The surface that this minibinder covered was a largely nonpolar stretch of an S100 protein from a percomorph fish, formed mainly by two helices and bordered by polar side chains and exposed backbone. All structures and binding effects described here, however plausible, were computed rather than measured.

The target sequence: MSGLSQAIDLLKATFDKYAGKEGDKNTLTKRELSELLRSELPSGGSVGKSAESNFFSMLDDDGDGVVNFTEYINLVAAFTVLNHQK

The starting binder: SPEEEENERQLRNVKEHLNYLLDAGDEKTAKLQFKLFINFLIGMGKYRLAKRVVRWFKKRVGKGYYSEEIKRAIEEMEKLVDEKLEAAQ

Predicted starting complex, target first:
């Protein structure tokens, strides 16, 4: 298994770890996203409750109260791009 | 300093990514990524760097014909960053 394939599997596994704890297994609620951000991002990414709420609001573009996998990937992409070469 | 070097690298990465998205015509993704970048930088306490990104993106979007949605997002992020800079005084 390639390093890229492993990274893709881990991205999905990380999403799945938090999605569905209190709702649909295919989406993250605000609480689930907050838990994911606190638990999974490195110490430089401890963003506080206000920032976590902002991320949820931005990613929940449809206003349906949840964040899907595609929206989660957009968040991961932004973090990755921001910190590239570290 | 290592922190200054990191800030300049982060700025370059942000500009490169957002330019790519705007040049590709993907305004919706550019708007979202811009807002995410600002909030990550705020969460890191990098308010001055966030302000630099806002100023640059405002100028970049102002050079073209972009939607009211992306212009509104710039105003929202500018207000947010300015509030953080004032509170840190």
């Amino acid at each position: 298994m390639s390093g890229l394939s492993q990274a893709i599997d881990l991205l999905k596994a990380t999403f799945d770890k938090y999605a569905g704890k209190e709702g649909d297994k295919n989406t993250l609620t605000k609480r689930e996203l907050s838990e994911l951000l606190r638990s999974e991002l490195p110490s430089g990414g401890s963003v506080g409750k206000s920032a976590e709420s902002n991320f949820f609001s931005m990613l929940d573009d449809d206003g349906d109260g949840v964040v899907n996998f595609t929206e989660y990937i957009n968040l991961v992409a932004a973090f990755t791009v921001l910190n590239h070469q570290k | 300093s290592p922190e200054e070097e990191e800030n300049e690298r982060q700025l370059r990465n942000v500009k490169e990514h957002l330019n790519y998205l705007l040049d590709a015509g993907d305004e919706k993704t550019a708007k979202l990524q811009f807002k995410l970048f600002i909030n990550f930088l705020i969460g890191m306490g990098k308010y001055r760097l966030a302000k630099r990104v806002v100023r640059w993106f405002k100028k970049r979007v102002g050079k073209g014909y972009y939607s009211e949605e992306i212009k509104r997002a710039i105003e929202e992020m500018e207000k947010l960053v300015d509030e953080k800079l004032e509170a840190a005084q």

The binder's second helix laid L36, F37 and F40 across a patch comprising the target's F55, M58, L59, L75, A78, F79, V81 and L82. Its first helix brought Q10, N13 and H17 alongside target residues 81 to 84. Each round altered the best design so far, initially this starting binder, and was judged against it.

The first round introduced F40V, and the variant was predicted to perform worse. In the middle of the patch, the phenylalanine had spanned the target's F55, L75, A78, F79 and L82. Valine no longer reached L75 or A78, and the binder's M44 lost touch with L82. The small, branched side chain probably left the space underfilled.

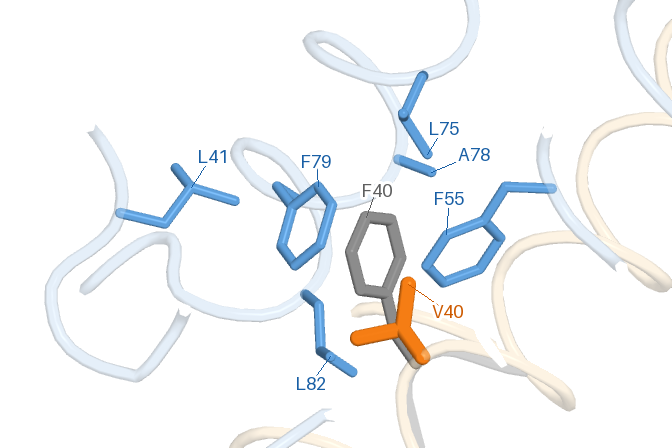
F40V near target F55, L75, A78, F79 and L82, with the old side chain gray, the new one orange and target residues blue. Dashes in these pictures mark polar contacts in a single prediction; some don't hold up in repeat predictions, and the text doesn't count them.

Following F37I and Y65E together, the modelled complex was about equally stable, and neither was kept. The binder's F37 had rested against target A78, V81 and L82, whereas isoleucine only grazed A78 and L82. Position 65, in a binder loop, made no lasting contact either way. The ring at 37 appeared dispensable, at least in this pairing.

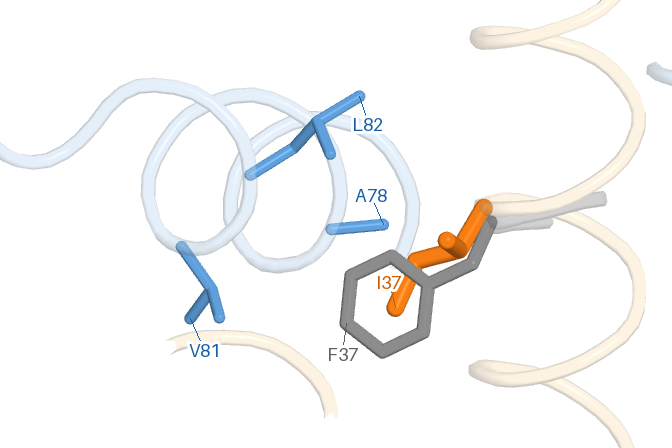
F37I beside target A78, V81 and L82.

Given N39H, the variant was expected to fall short of the best design so far. Histidine preserved the second-helix asparagine's contact with target F55 and M58, but merely leaned on N54, to which the amide had been hydrogen-bonded. A rigid ring may be poorly shaped to make that bond.

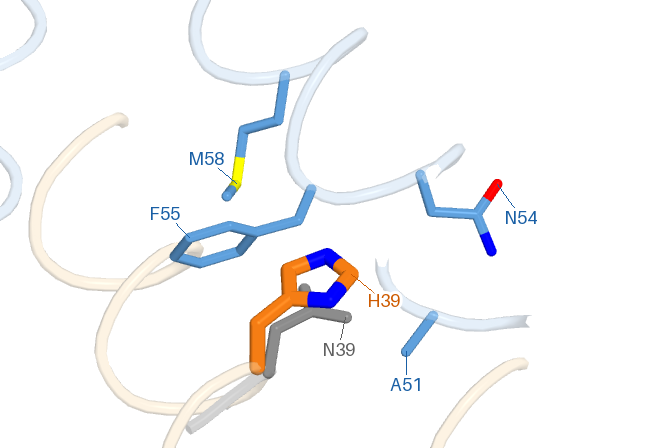
N39H among target A51, N54, F55 and M58.

The Q10A variant performed worse in the predictions. Glutamine had lain along the target's L82 and hydrogen-bonded to N83. Alanine, short and without a polar tip, gave up the bond and scarcely reached the leucine.

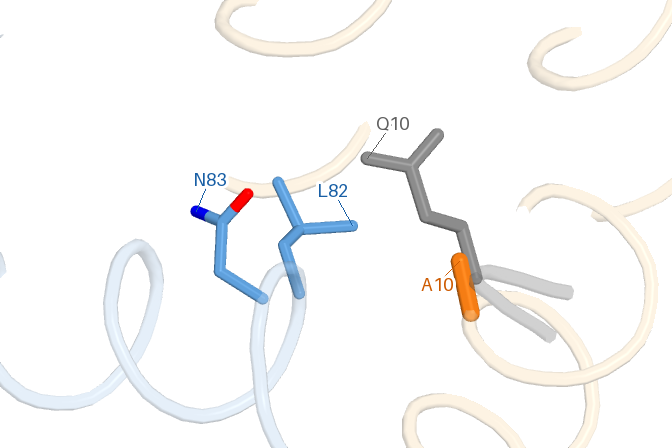
Q10A next to target L82 and N83.

With N13L, the complex was computed to be less stable. The asparagine had hydrogen-bonded to the backbone of target V81 and H84, which a leucine side chain cannot do, and the new residue simply rested on H84. The binder's R9 and Q10 found new backbone bonds, though Q10 lost its bond to N83. Exposed backbone here seemed to call for a polar partner.

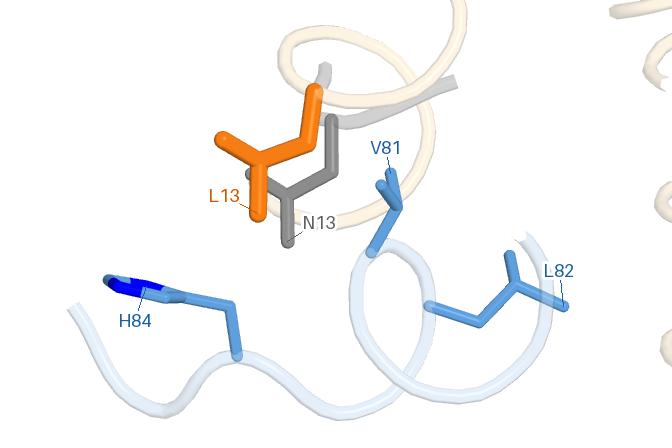
N13L near target V81, L82 and H84.

Given L32V and F37M, the variant was expected to roughly equal the best design so far, which was retained. Valine at 32, in the second helix, withdrew from the target's N74, while methionine at 37 held A78 and V81 but not L82. Again a nonpolar, nonaromatic residue was accommodated at 37.

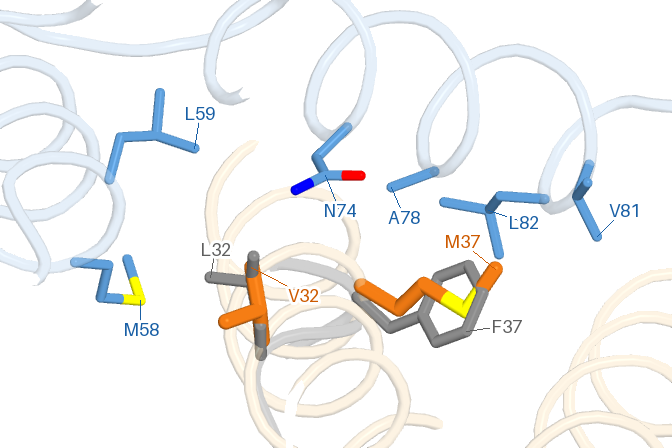
L32V and F37M opposite target L59, N74, A78, V81 and L82.

The variant carrying L32Y and Q33N was predicted to perform about as well as the starting binder, and was not adopted. Tyrosine extended the reach of position 32 from target N74 to L59. The shorter amide at 33 lost glutamine's hydrogen bond to the N74 backbone and only brushed A78. A gain may have offset a loss, but the pair could not establish that.

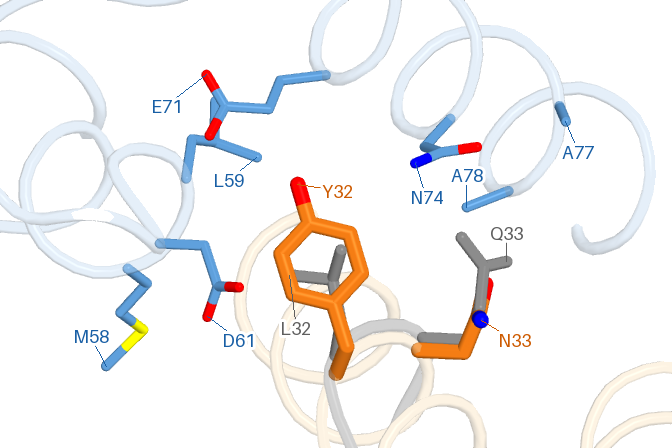
L32Y and Q33N near target L59, N74 and A78.

Following Q10G and L32T, the modelled complex was much less stable. Glycine lost the bond to target N83 and nearly all contact with L82, while threonine left N74 and just skimmed L59. Both residues are also poorer helix formers than those they replaced, and either could have contributed.

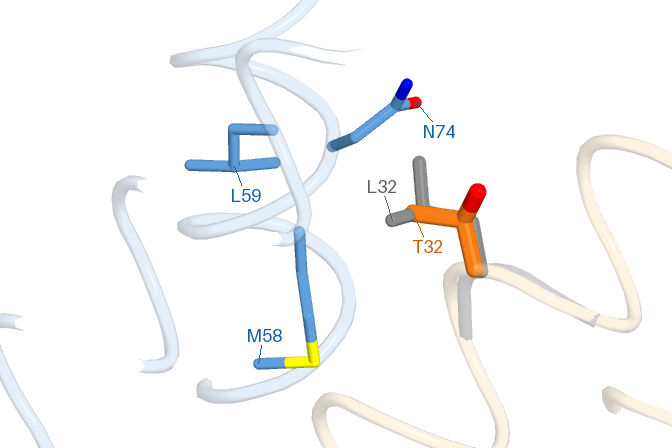
L32T beside target M58, L59 and N74.

With L32T and F37W, predicted binding fell far short of the best design so far. Threonine had no persistent partner, while tryptophan retained target A78, V81 and L82 and added a hydrogen bond to the A78 backbone. These contacts did not explain so large a decline. L32T had now featured in two severe losses, but never alone.

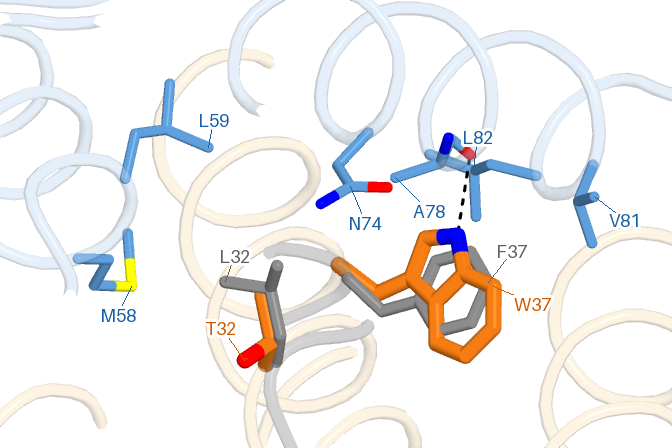
L32T and F37W facing target N74, A78, V81 and L82.

The E6D variant performed on par with the best design so far in the predictions, and was not kept. Neither acidic residue engaged the target consistently from this first-helix position, although the binder's R9 gained a bond to the backbone of target H84.

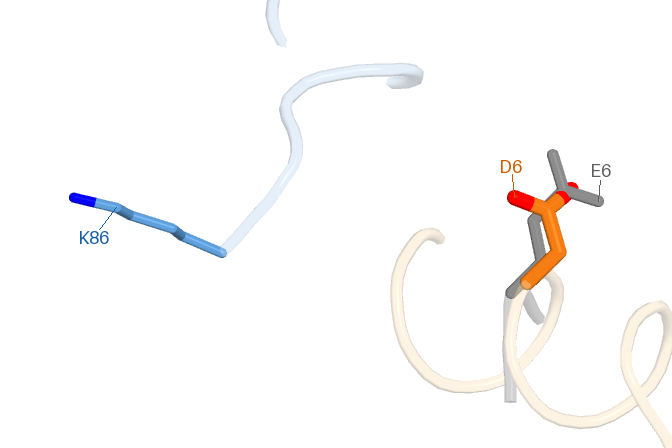
E6D with target K86.

Following M44W, the complex was predicted to be more stable, and this variant became the best design so far. Near the end of the binder's second helix, methionine had met only the target's L82. Tryptophan also covered F79 and S43, and hydrogen-bonded to the S43 backbone. An indole offers both a broad nonpolar face and an NH donor, which plausibly suited this junction of helix and loop. The binder's Q10 meanwhile shifted its hydrogen bond from N83 to the L82 backbone.

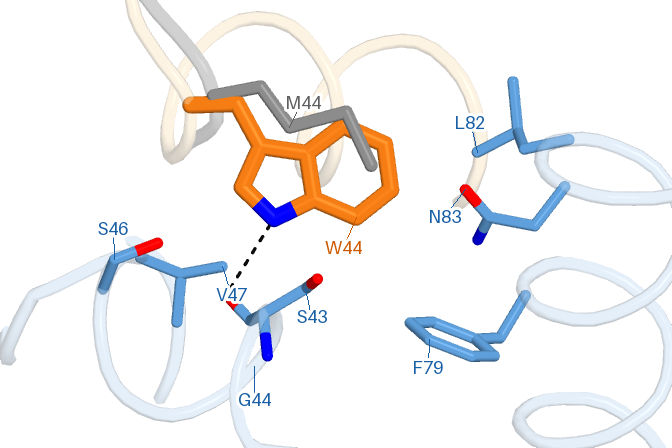
M44W among target S43, G44, V47, F79 and L82.

Given Q10L on this new background, the variant was expected to bind less well. Leucine stayed against the target's L82 but could not bond to its backbone, and the binder's L41 also lost contact with that residue. Nonpolar contact alone apparently did not replace what glutamine had supplied.

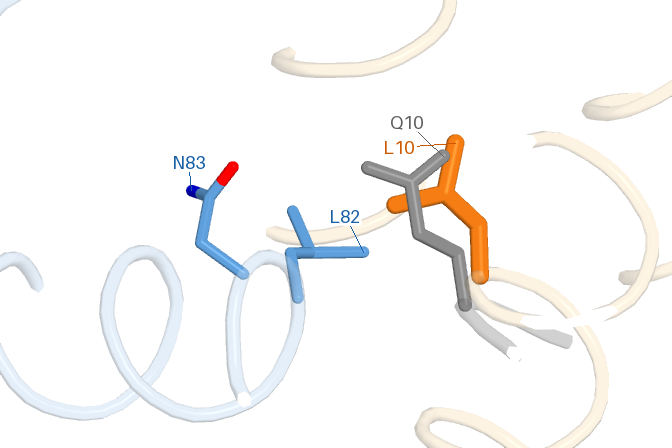
Q10L beside target L82 and N83.

The variant with Q10D and L80M performed far worse in the predictions. The shorter, charged aspartate lost the backbone bond to target L82 and hardly met its side chain, and the binder's N13 let go of V81. Position 80, in the fourth helix, only grazed target N54 before and after. The contact changes pointed toward position 10, though its effect was not isolated.

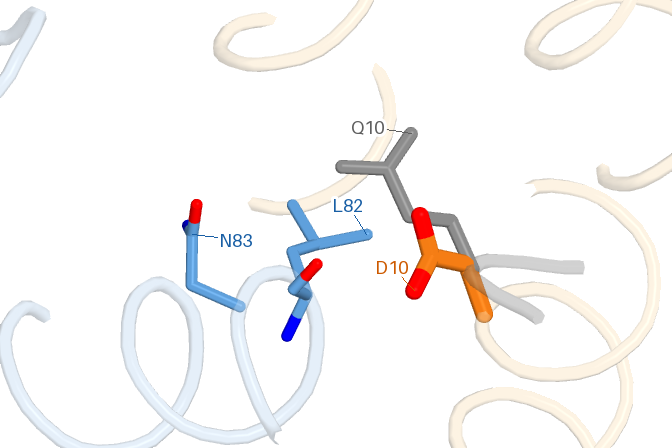
Q10D near target L82 and N83.

With Q33L and F40L, the computed complex was much less stable. Glutamine 33, which in the best design so far bonded to the backbone of both target N74 and A78, gave way to a side chain that could only lean on A78. Leucine at 40 failed to reach the target's L75, as valine had. Polar anchoring and nonpolar filling were thus reduced together.

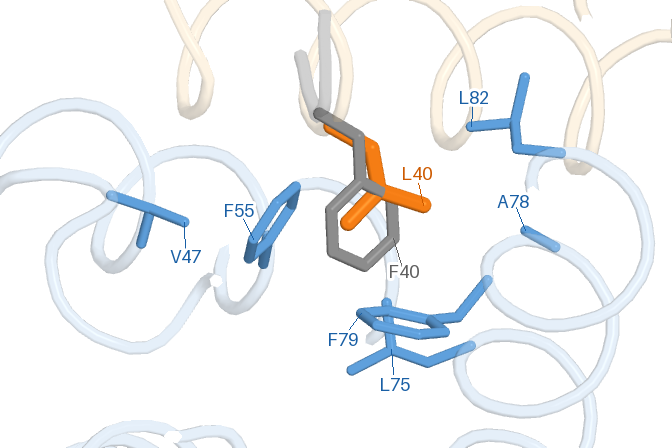
F40L within target F55, L75, A78, F79 and L82.

Given Q33K and F40H, the variant was expected to fall far short of the best design so far. No reliable bound arrangement emerged, so its contacts could not be read. A charge at 33 and a polar ring in the nonpolar patch were both plausible liabilities.

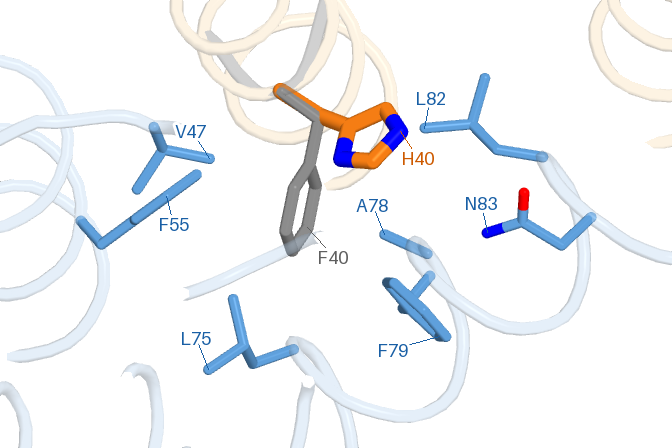
F40H, laid onto the earlier design's pose, among target F55, L75, F79 and L82.

The Q33I variant was predicted to perform far worse. Isoleucine touched the target's N74 but forfeited both backbone hydrogen bonds, and contacts shifted elsewhere, including loss of the salt bridge from binder K28 to target D61. Since asparagine had been tolerated alongside L32Y without the N74 bond, the penalty may have reflected a branched, nonpolar group beside polar backbone as well as the missing bonds.

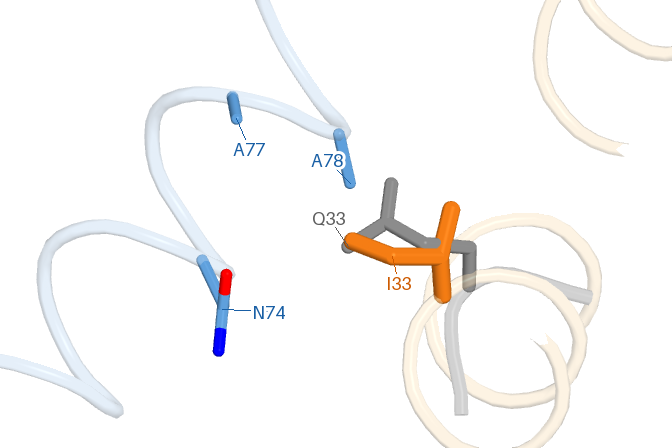
Q33I next to target N74, A77 and A78.

Following Q10Y, the modelled complex was less stable. Tyrosine lay against target L82 and N83 and hydrogen-bonded to N83, but the bond to the L82 backbone disappeared, as did the contact between binder L41 and that leucine. Glutamine's slender, flexible amide seemed to fit this edge better than a bulky ring.

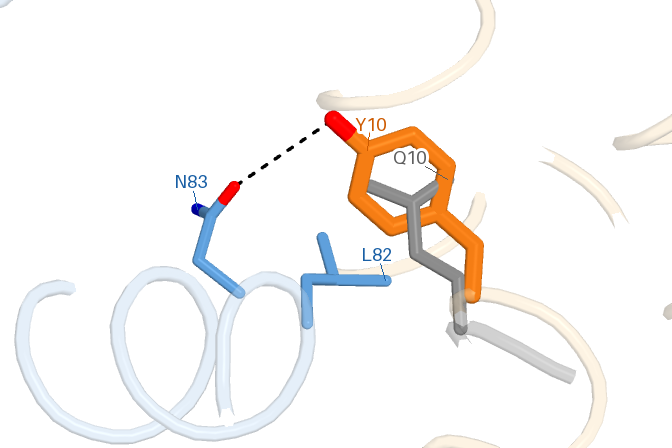
Q10Y beside target L82 and N83.

Given K28Y and L80T, the variant was expected to surpass the best design so far, and both replacements were kept. Early in the second helix, tyrosine exchanged lysine's salt bridge with target D61 for a hydrogen bond and close contact with the same residue. Threonine at 80 stood clear of the target. Elsewhere, the binder's N39 gained contact and a backbone bond with target A51, and its M77 reached target M58, although Q33 lost its bond to A78. The binder may have settled slightly differently, and neither replacement could be credited alone.

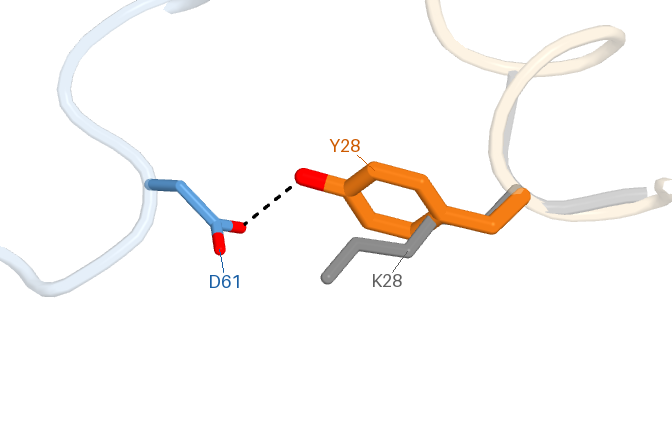
K28Y beside target D61.

This design, carrying K28Y, M44W and L80T, was the best overall, with a confidently modelled interface and predicted binding far better than at the start.

Its sequence: SPEEEENERQLRNVKEHLNYLLDAGDEYTAKLQFKLFINFLIGWGKYRLAKRVVRWFKKRVGKGYYSEEIKRAIEEMEKTVDEKLEAAQ

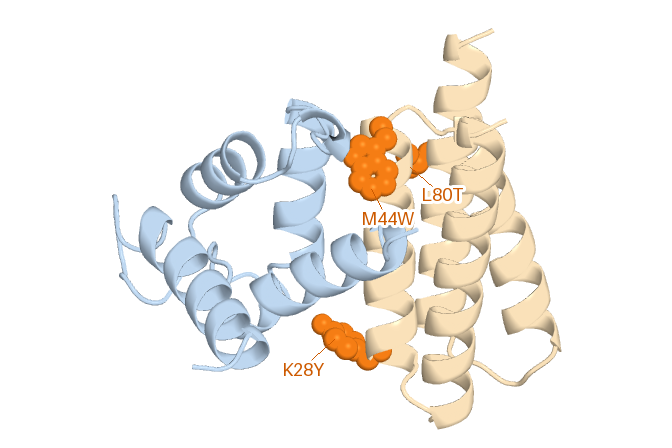
The whole final complex, with the target pale blue, the binder pale orange and the side chains that differ from the start as orange spheres.

For this target, the predictions favored a nonpolar center on the binder's second helix. L36, never varied, and F40 covered the patch around target F55, L75 and A78, with phenylalanine preferred to every alternative tried at 40. Tryptophan at 44 extended the coverage to target F79 and, in the final model, V47 and the backbone of G45. Position 37 accepted phenylalanine or, in paired replacements, isoleucine or methionine.

Around that center, the predictions favored neutral amides: binder Q10, N13 and Q33 facing the backbone of target L82, V81 and N74, and binder N39 facing target N54 and A51. Tyrosine at 28, opposite target D61, was favored in combination with threonine at 80. The predictions argued against shrinking F40, putting nonpolar residues at 10, 13 or 33, and placing tyrosine at 10 or histidine at 39. Threonine at 32, tryptophan at 37 and charges at 10 or 33 were also suspect, though each was seen only alongside another replacement.